# A minibinder on the surface of a Clostridium Lar-family protein

The surface covered by the binder was a patch of beta strands, with neighbouring loops and a little helix, on a Lar-family restriction alleviation protein from Clostridium. It mixed hydrophobic side chains with polar and charged ones.

Target sequence, possibly one domain of the protein: MIWIECIKSIASTGKAGKCPYCGNINTDYAHVKVDNENGYLDVWCNECKKMGHISRVRINKEIKNVINLDEVHKVIPKYEITY

Starting binder, 94 residues: HISLDEFLNSKKLVKRIVDIVKKIIKNNPNLSHADVVKIKVGGLTFYLGPGAEGKYELIAKVRLPSGKEKAVMVIIDPNRLTADELKRLLKENQ

All structures and binding outcomes here came from a model, and none was measured. Each candidate was built from the best design so far, called the baseline, and compared with it.

## The binder's second and fourth strands

The first candidate put isoleucine in place of the binder's Ala52 and histidine in place of its Ala71. Ala52 had rested against target Tyr83. Ala71 had lain against target Val34 and Asp35, with a backbone hydrogen bond to the latter. The predicted effect on binding was strongly unfavorable. No reliable complex emerged. A histidine ring may have crowded the close backbone approach at position 71, but either replacement could have been responsible.

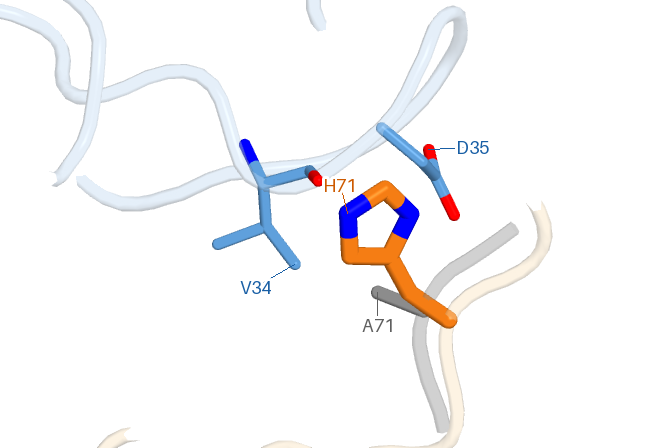
Histidine in place of Ala71 near target Val34 and Asp35, with the old side chain gray, the new one orange and the target's residues blue. Throughout, dashed lines are the polar contacts of just the one model drawn; a bond that most other predictions lack is treated as absent in the text.

Next came arginine in place of the binder's Lys70, which had only grazed target Asp35. Predicted affinity roughly matched the baseline, which was retained. Arginine also just grazed Asp35, so exchanging one positive side chain for another seemed to offer little.

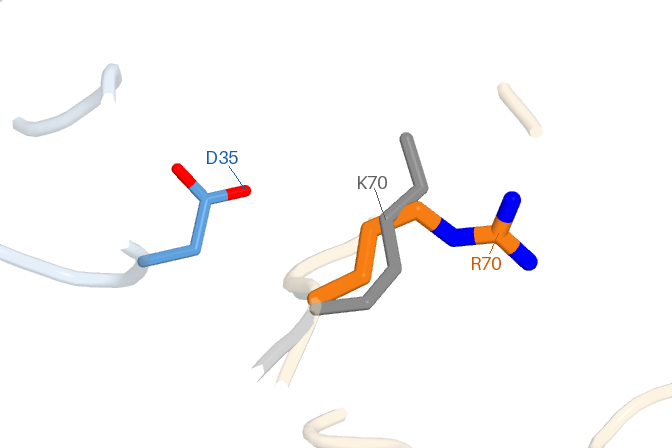
Arginine in place of Lys70, with target Asp35.

Another candidate combined tryptophan in place of Gly51, whose backbone had hydrogen-bonded to target Tyr83, with tyrosine in place of Ala71, the neighbour of target Val34 and Asp35. According to the prediction, the binder became far worse at holding the target. The model could not place it with confidence. A ring at position 71 was again a suspect, although the bulky tryptophan could also have interfered.

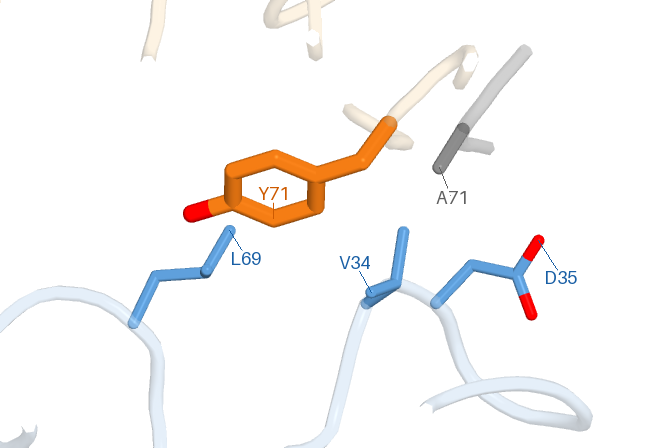
Tyrosine in place of Ala71, with target Val34, Asp35 and Leu69.

Isoleucine in place of Ala52, beside target Tyr83, was then paired with glycine in place of His1, which had no lasting target contact. The computed effect was about neutral, and neither was kept. Gly1 stayed clear of the target, while Ile52 only brushed Tyr83. Because isoleucine was tolerated here, His71 became the likelier cause of the first candidate's loss.

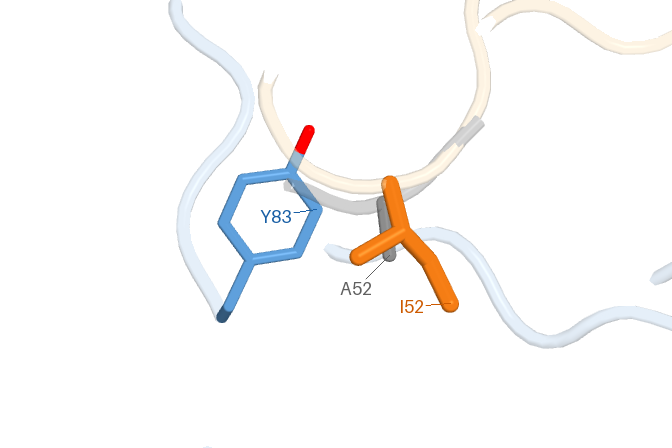
Isoleucine in place of Ala52, with target Tyr83.

## The loops and the strands beside them

One candidate carried serine in place of both Ala34 and Glu69 of the binder. Ala34 had packed against target Lys78, and Glu69 had lightly touched target Asp35 and Asn36. Modelled affinity stayed level with the baseline, which stood. Ser34 kept the Lys78 contact and hydrogen-bonded to the backbone of target Ile76. Ser69 skimmed target Val34, Asp35 and Asn36, and binder His33 gained contact with target Met51. The new hydrogen bond may merely have repaid the cost of taking a hydroxyl out of water.

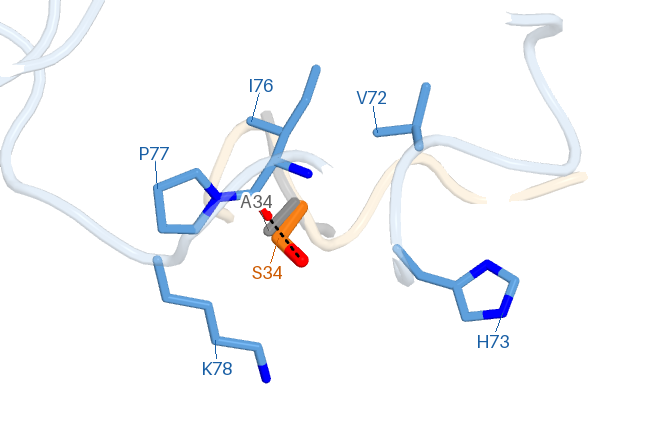
Serine in place of Ala34, with target Val72, His73, Ile76, Pro77 and Lys78.

Phenylalanine in place of Leu48 came together with glycine in place of Glu53. The binder's Leu48 had no steady contact with the target, and its Glu53 had just reached target Tyr83. The model predicted a binder better at holding the target, and both replacements entered the baseline.

Neither new residue made a lasting contact. Binder His33 exchanged packing against target Asp42 for a hydrogen bond, and binder Ala34 gained target Ile76. Meanwhile binder Pro50 lost target Ile81, and Gly51 lost its bond to target Tyr83. Altered internal packing or a more flexible loop may have reseated the binder, but the two replacements could not be separated.

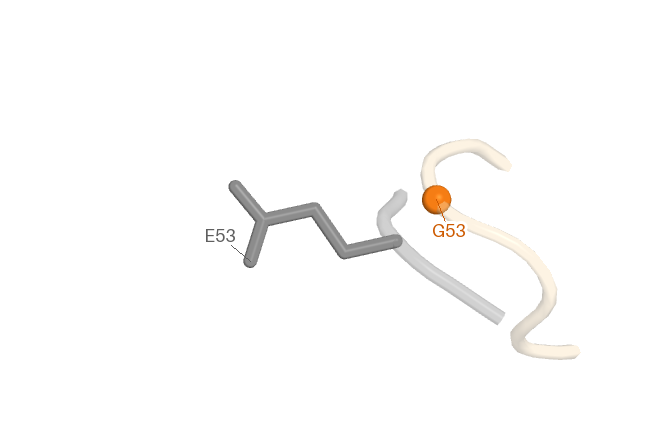
Glycine in place of Glu53, with no target residue near enough to draw.

The following candidate had histidine in place of Lys70, which had grazed target Asp35, and arginine in place of Ala71, which had sat against target Val34 and Asp35. The predicted effect was heavily unfavorable, and the pair was dropped. No dependable binding arrangement was found. Arginine might in principle pair with Asp35, but every larger residue tried at position 71 had accompanied a collapse. That suggested a lack of room, though His70 could have contributed.

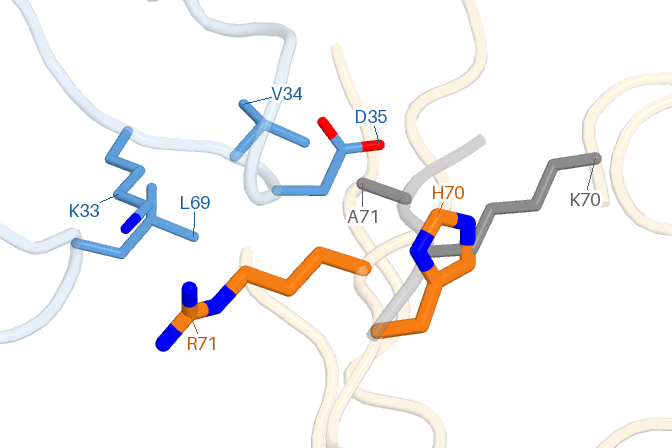
Arginine in place of Ala71 and histidine in place of Lys70, with target Lys33, Val34, Asp35 and Leu69.

## Around the target's Tyr40

Glycine in place of His1 returned, now with methionine in place of Gly49. Neither original binder residue had touched the target consistently. Computed affinity rose above the baseline, and both were carried forward.

Met49 packed against target Tyr40, and binder Ala52 gained target Ile81. Target Asp70 lost its salt bridge with binder Lys38 and its hydrogen bond with binder Tyr47. Methionine's flexible, nonpolar chain suits an aromatic surface. It was the likelier source of the gain, since Gly1 made no contact and had appeared in a neutral candidate, but it was never tested alone.

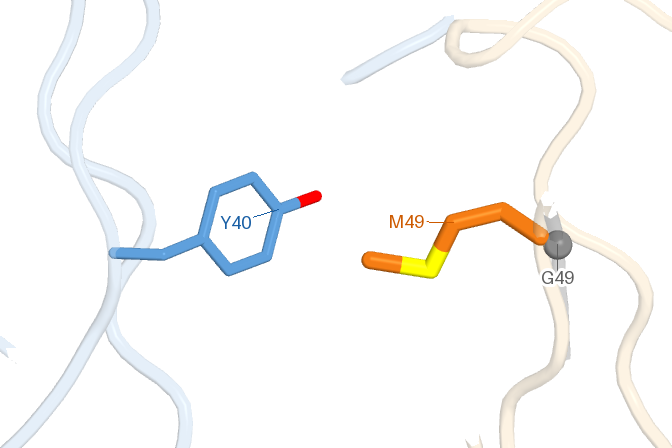
Methionine in place of Gly49, with target Tyr40.

Asparagine in place of Ile59 was combined with tyrosine in place of Lys70. The binder's Ile59 had packed against target Val34 and Tyr40, while Lys70 had been at the fringe of target Asp35. The prediction made this binder much worse at holding the target, so the baseline stood. No trustworthy complex remained to inspect. A polar amide probably suited that hydrophobic patch poorly, although the tyrosine could not be cleared of blame.

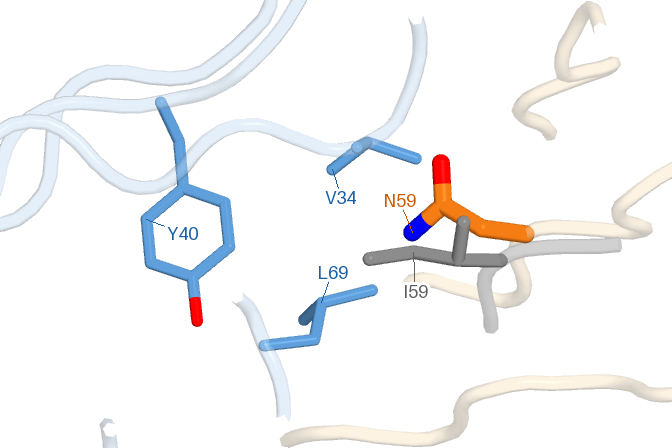
Asparagine in place of Ile59, with target Val34, Tyr40 and Leu69.

## The binder's first helix and the loop facing Lys78

Aspartate in place of Asn9 altered a position in the binder's first helix that had no steady target contact. The modelled effect was essentially neutral, and it was not adopted. Asp9 likewise found no partner, although binder Ile59 picked up target Leu69. The added charge was presumably too remote to matter.

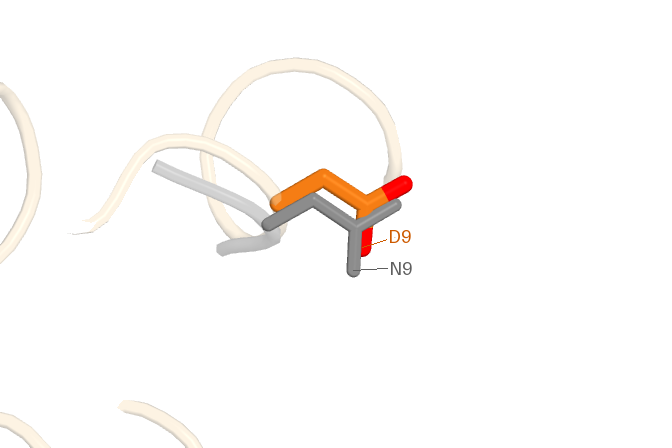
Aspartate in place of Asn9, with no target residue close enough to show.

Leucine in place of the binder's Ala34 changed a residue that had nestled against target Ile76 and Lys78. Predicted affinity fell far below the baseline, and alanine stayed. Leu34 touched target Ile76, Pro77 and Lys78, and made a backbone hydrogen bond to target His73. However, binder Val36 lost target Val72, and binder Ala52 lost target Ile81. Since the small serine had been tolerated, leucine probably made its local contacts by pushing the wider interface out of position.

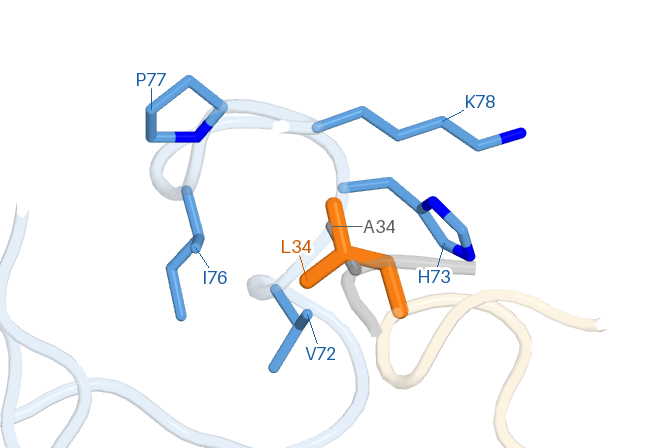
Leucine in place of Ala34, with target Val72, His73, Ile76, Pro77 and Lys78.

## Near the target's Asn36 and His53

Arginine in place of Lys68 changed a binder residue that had only brushed target Asn36. According to the prediction, the binder held the target about as well as before, and lysine was retained. Arg68 formed a salt bridge with target Glu37. Such pairs at an interface's edge compete with water, which may explain the lack of benefit.

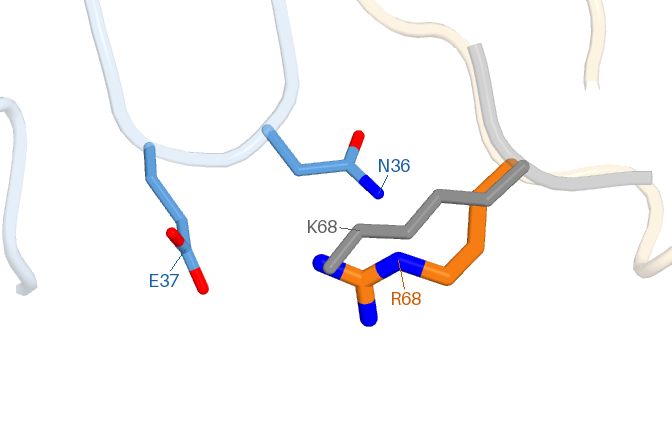
Arginine in place of Lys68, with target Asn36 and Glu37.

Then came leucine in place of the binder's Gly51, which by now made only glancing contact with target Ile81. The computed effect was favorable, and this candidate became the baseline. Leu51 packed against target His53, while binder Glu57 lost its packing there. Binder Ala52 shifted from target Ile81 to Thr82. As the sole replacement, leucine earned the credit, probably by covering the histidine ring with nonpolar surface that glycine lacked.

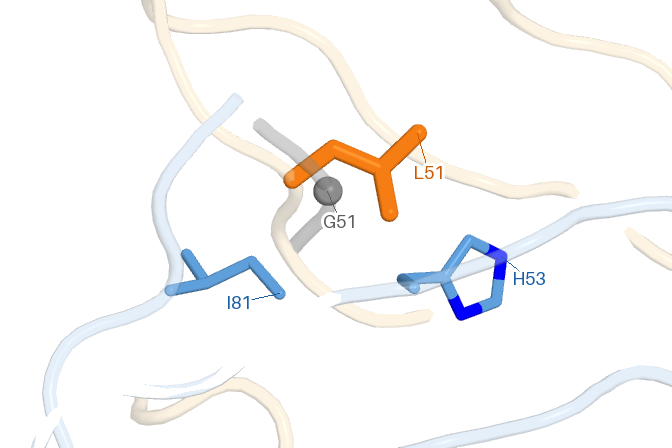
Leucine in place of Gly51, with target His53 and Ile81.

## The binder's periphery

Histidine in place of Asn30 altered a binder loop position with no lasting target contact. Modelled affinity was comparable to the baseline, which did not change. His30 also stayed off the target, a likely reason for the indifference. Binder Asn93 lost its packing against target Arg56 without an evident cost.

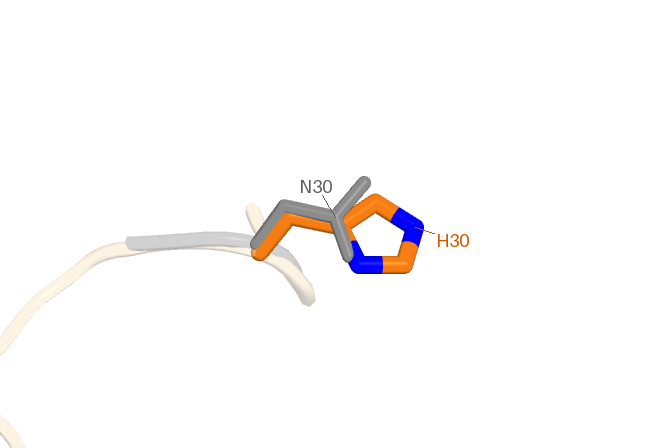
Histidine in place of Asn30, with no target residue within drawing range.

Arginine in place of Lys68 was tried on this newer baseline, where the lysine packed against target Asn36. The binder was predicted to be neither better nor worse at holding the target, and lysine stayed. This time arginine merely skimmed target Asn36 and Glu37, suggesting that the earlier salt bridge had been fragile.

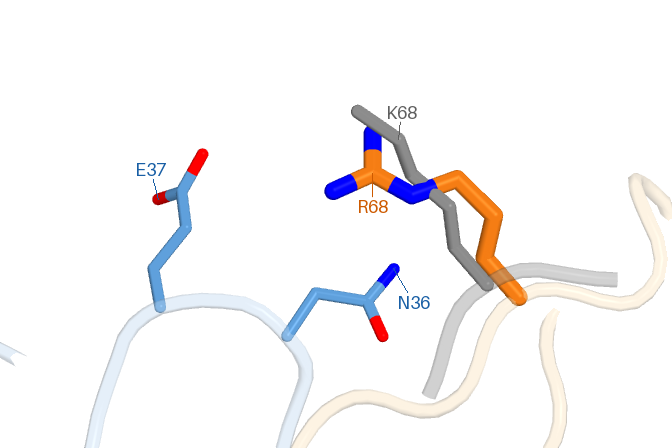
Arginine in place of Lys68 on the newer baseline, with target Asn36 and Glu37.

Glutamate in place of Lys68 reversed the charge of the binder residue lying against target Asn36. The predicted effect was about neutral, and it was not kept. Glu68 touched Asn36 only lightly, and binder Asn93 lost its packing against target Arg56. With either charge tolerated, position 68 appeared to contribute little.

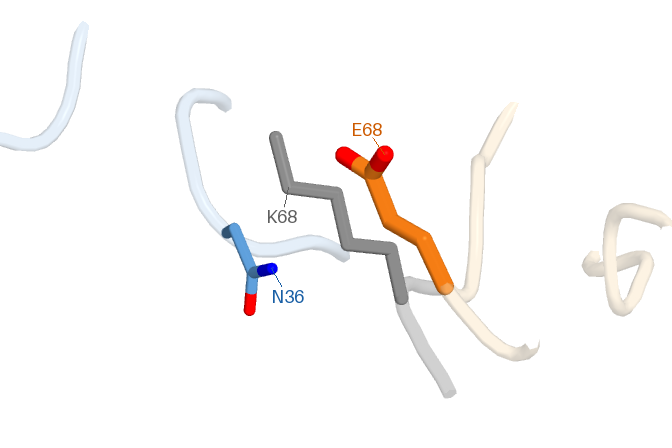
Glutamate in place of Lys68, with target Asn36.

## The resulting complex

The best design carried Gly1, Phe48, Met49, Leu51 and Gly53. It was predicted to bind far better than the starting binder, with a confidently modelled interface.

Final binder: GISLDEFLNSKKLVKRIVDIVKKIIKNNPNLSHADVVKIKVGGLTFYFMPLAGGKYELIAKVRLPSGKEKAVMVIIDPNRLTADELKRLLKENQ

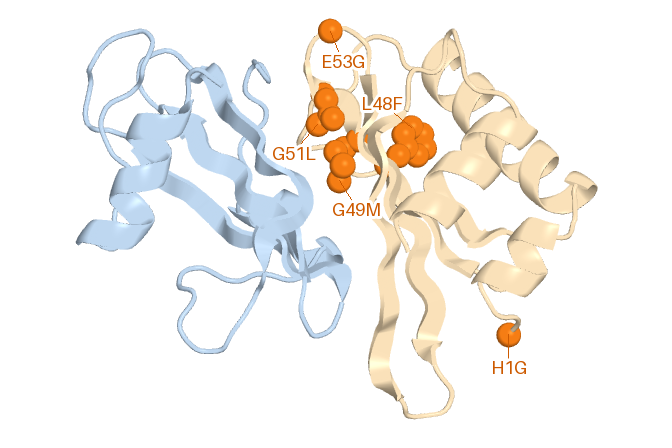
The whole final complex, with the target pale blue, the binder pale orange and the side chains that differ from the start as orange spheres.

## What the target wanted from a binder

The predictions favored nonpolar side chains over the target's rings: binder Leu51 on target His53 and, less directly supported, Met49 on target Tyr40. Binder Ile59 and Met73 covered target Val34 and Tyr40. Phe48 and Gly53 were favored as a pair, apparently indirectly.

The predictions also favored small residues at close approaches: alanine or serine at binder position 34, facing target Ile76 and Lys78, and alanine at 71, whose backbone bonded to target Asp35.

Several polar contacts persisted, though their importance was untested. Binder His33 and Glu57 hydrogen-bonded to target His53, and Glu57 also to Ser55. Binder Asp35 paired with target Lys78, while the binder's Lys61 and Met73 made hydrogen bonds with target Val34 and Arg56, respectively.

The predictions argued against leucine at binder position 34. From paired replacements only, they also argued against bulk at 71, a polar residue at 59, and possibly rings at 70 or tryptophan at 51. Changes at binder positions 9, 30 and 68 offered no predicted benefit, even when a new salt bridge appeared.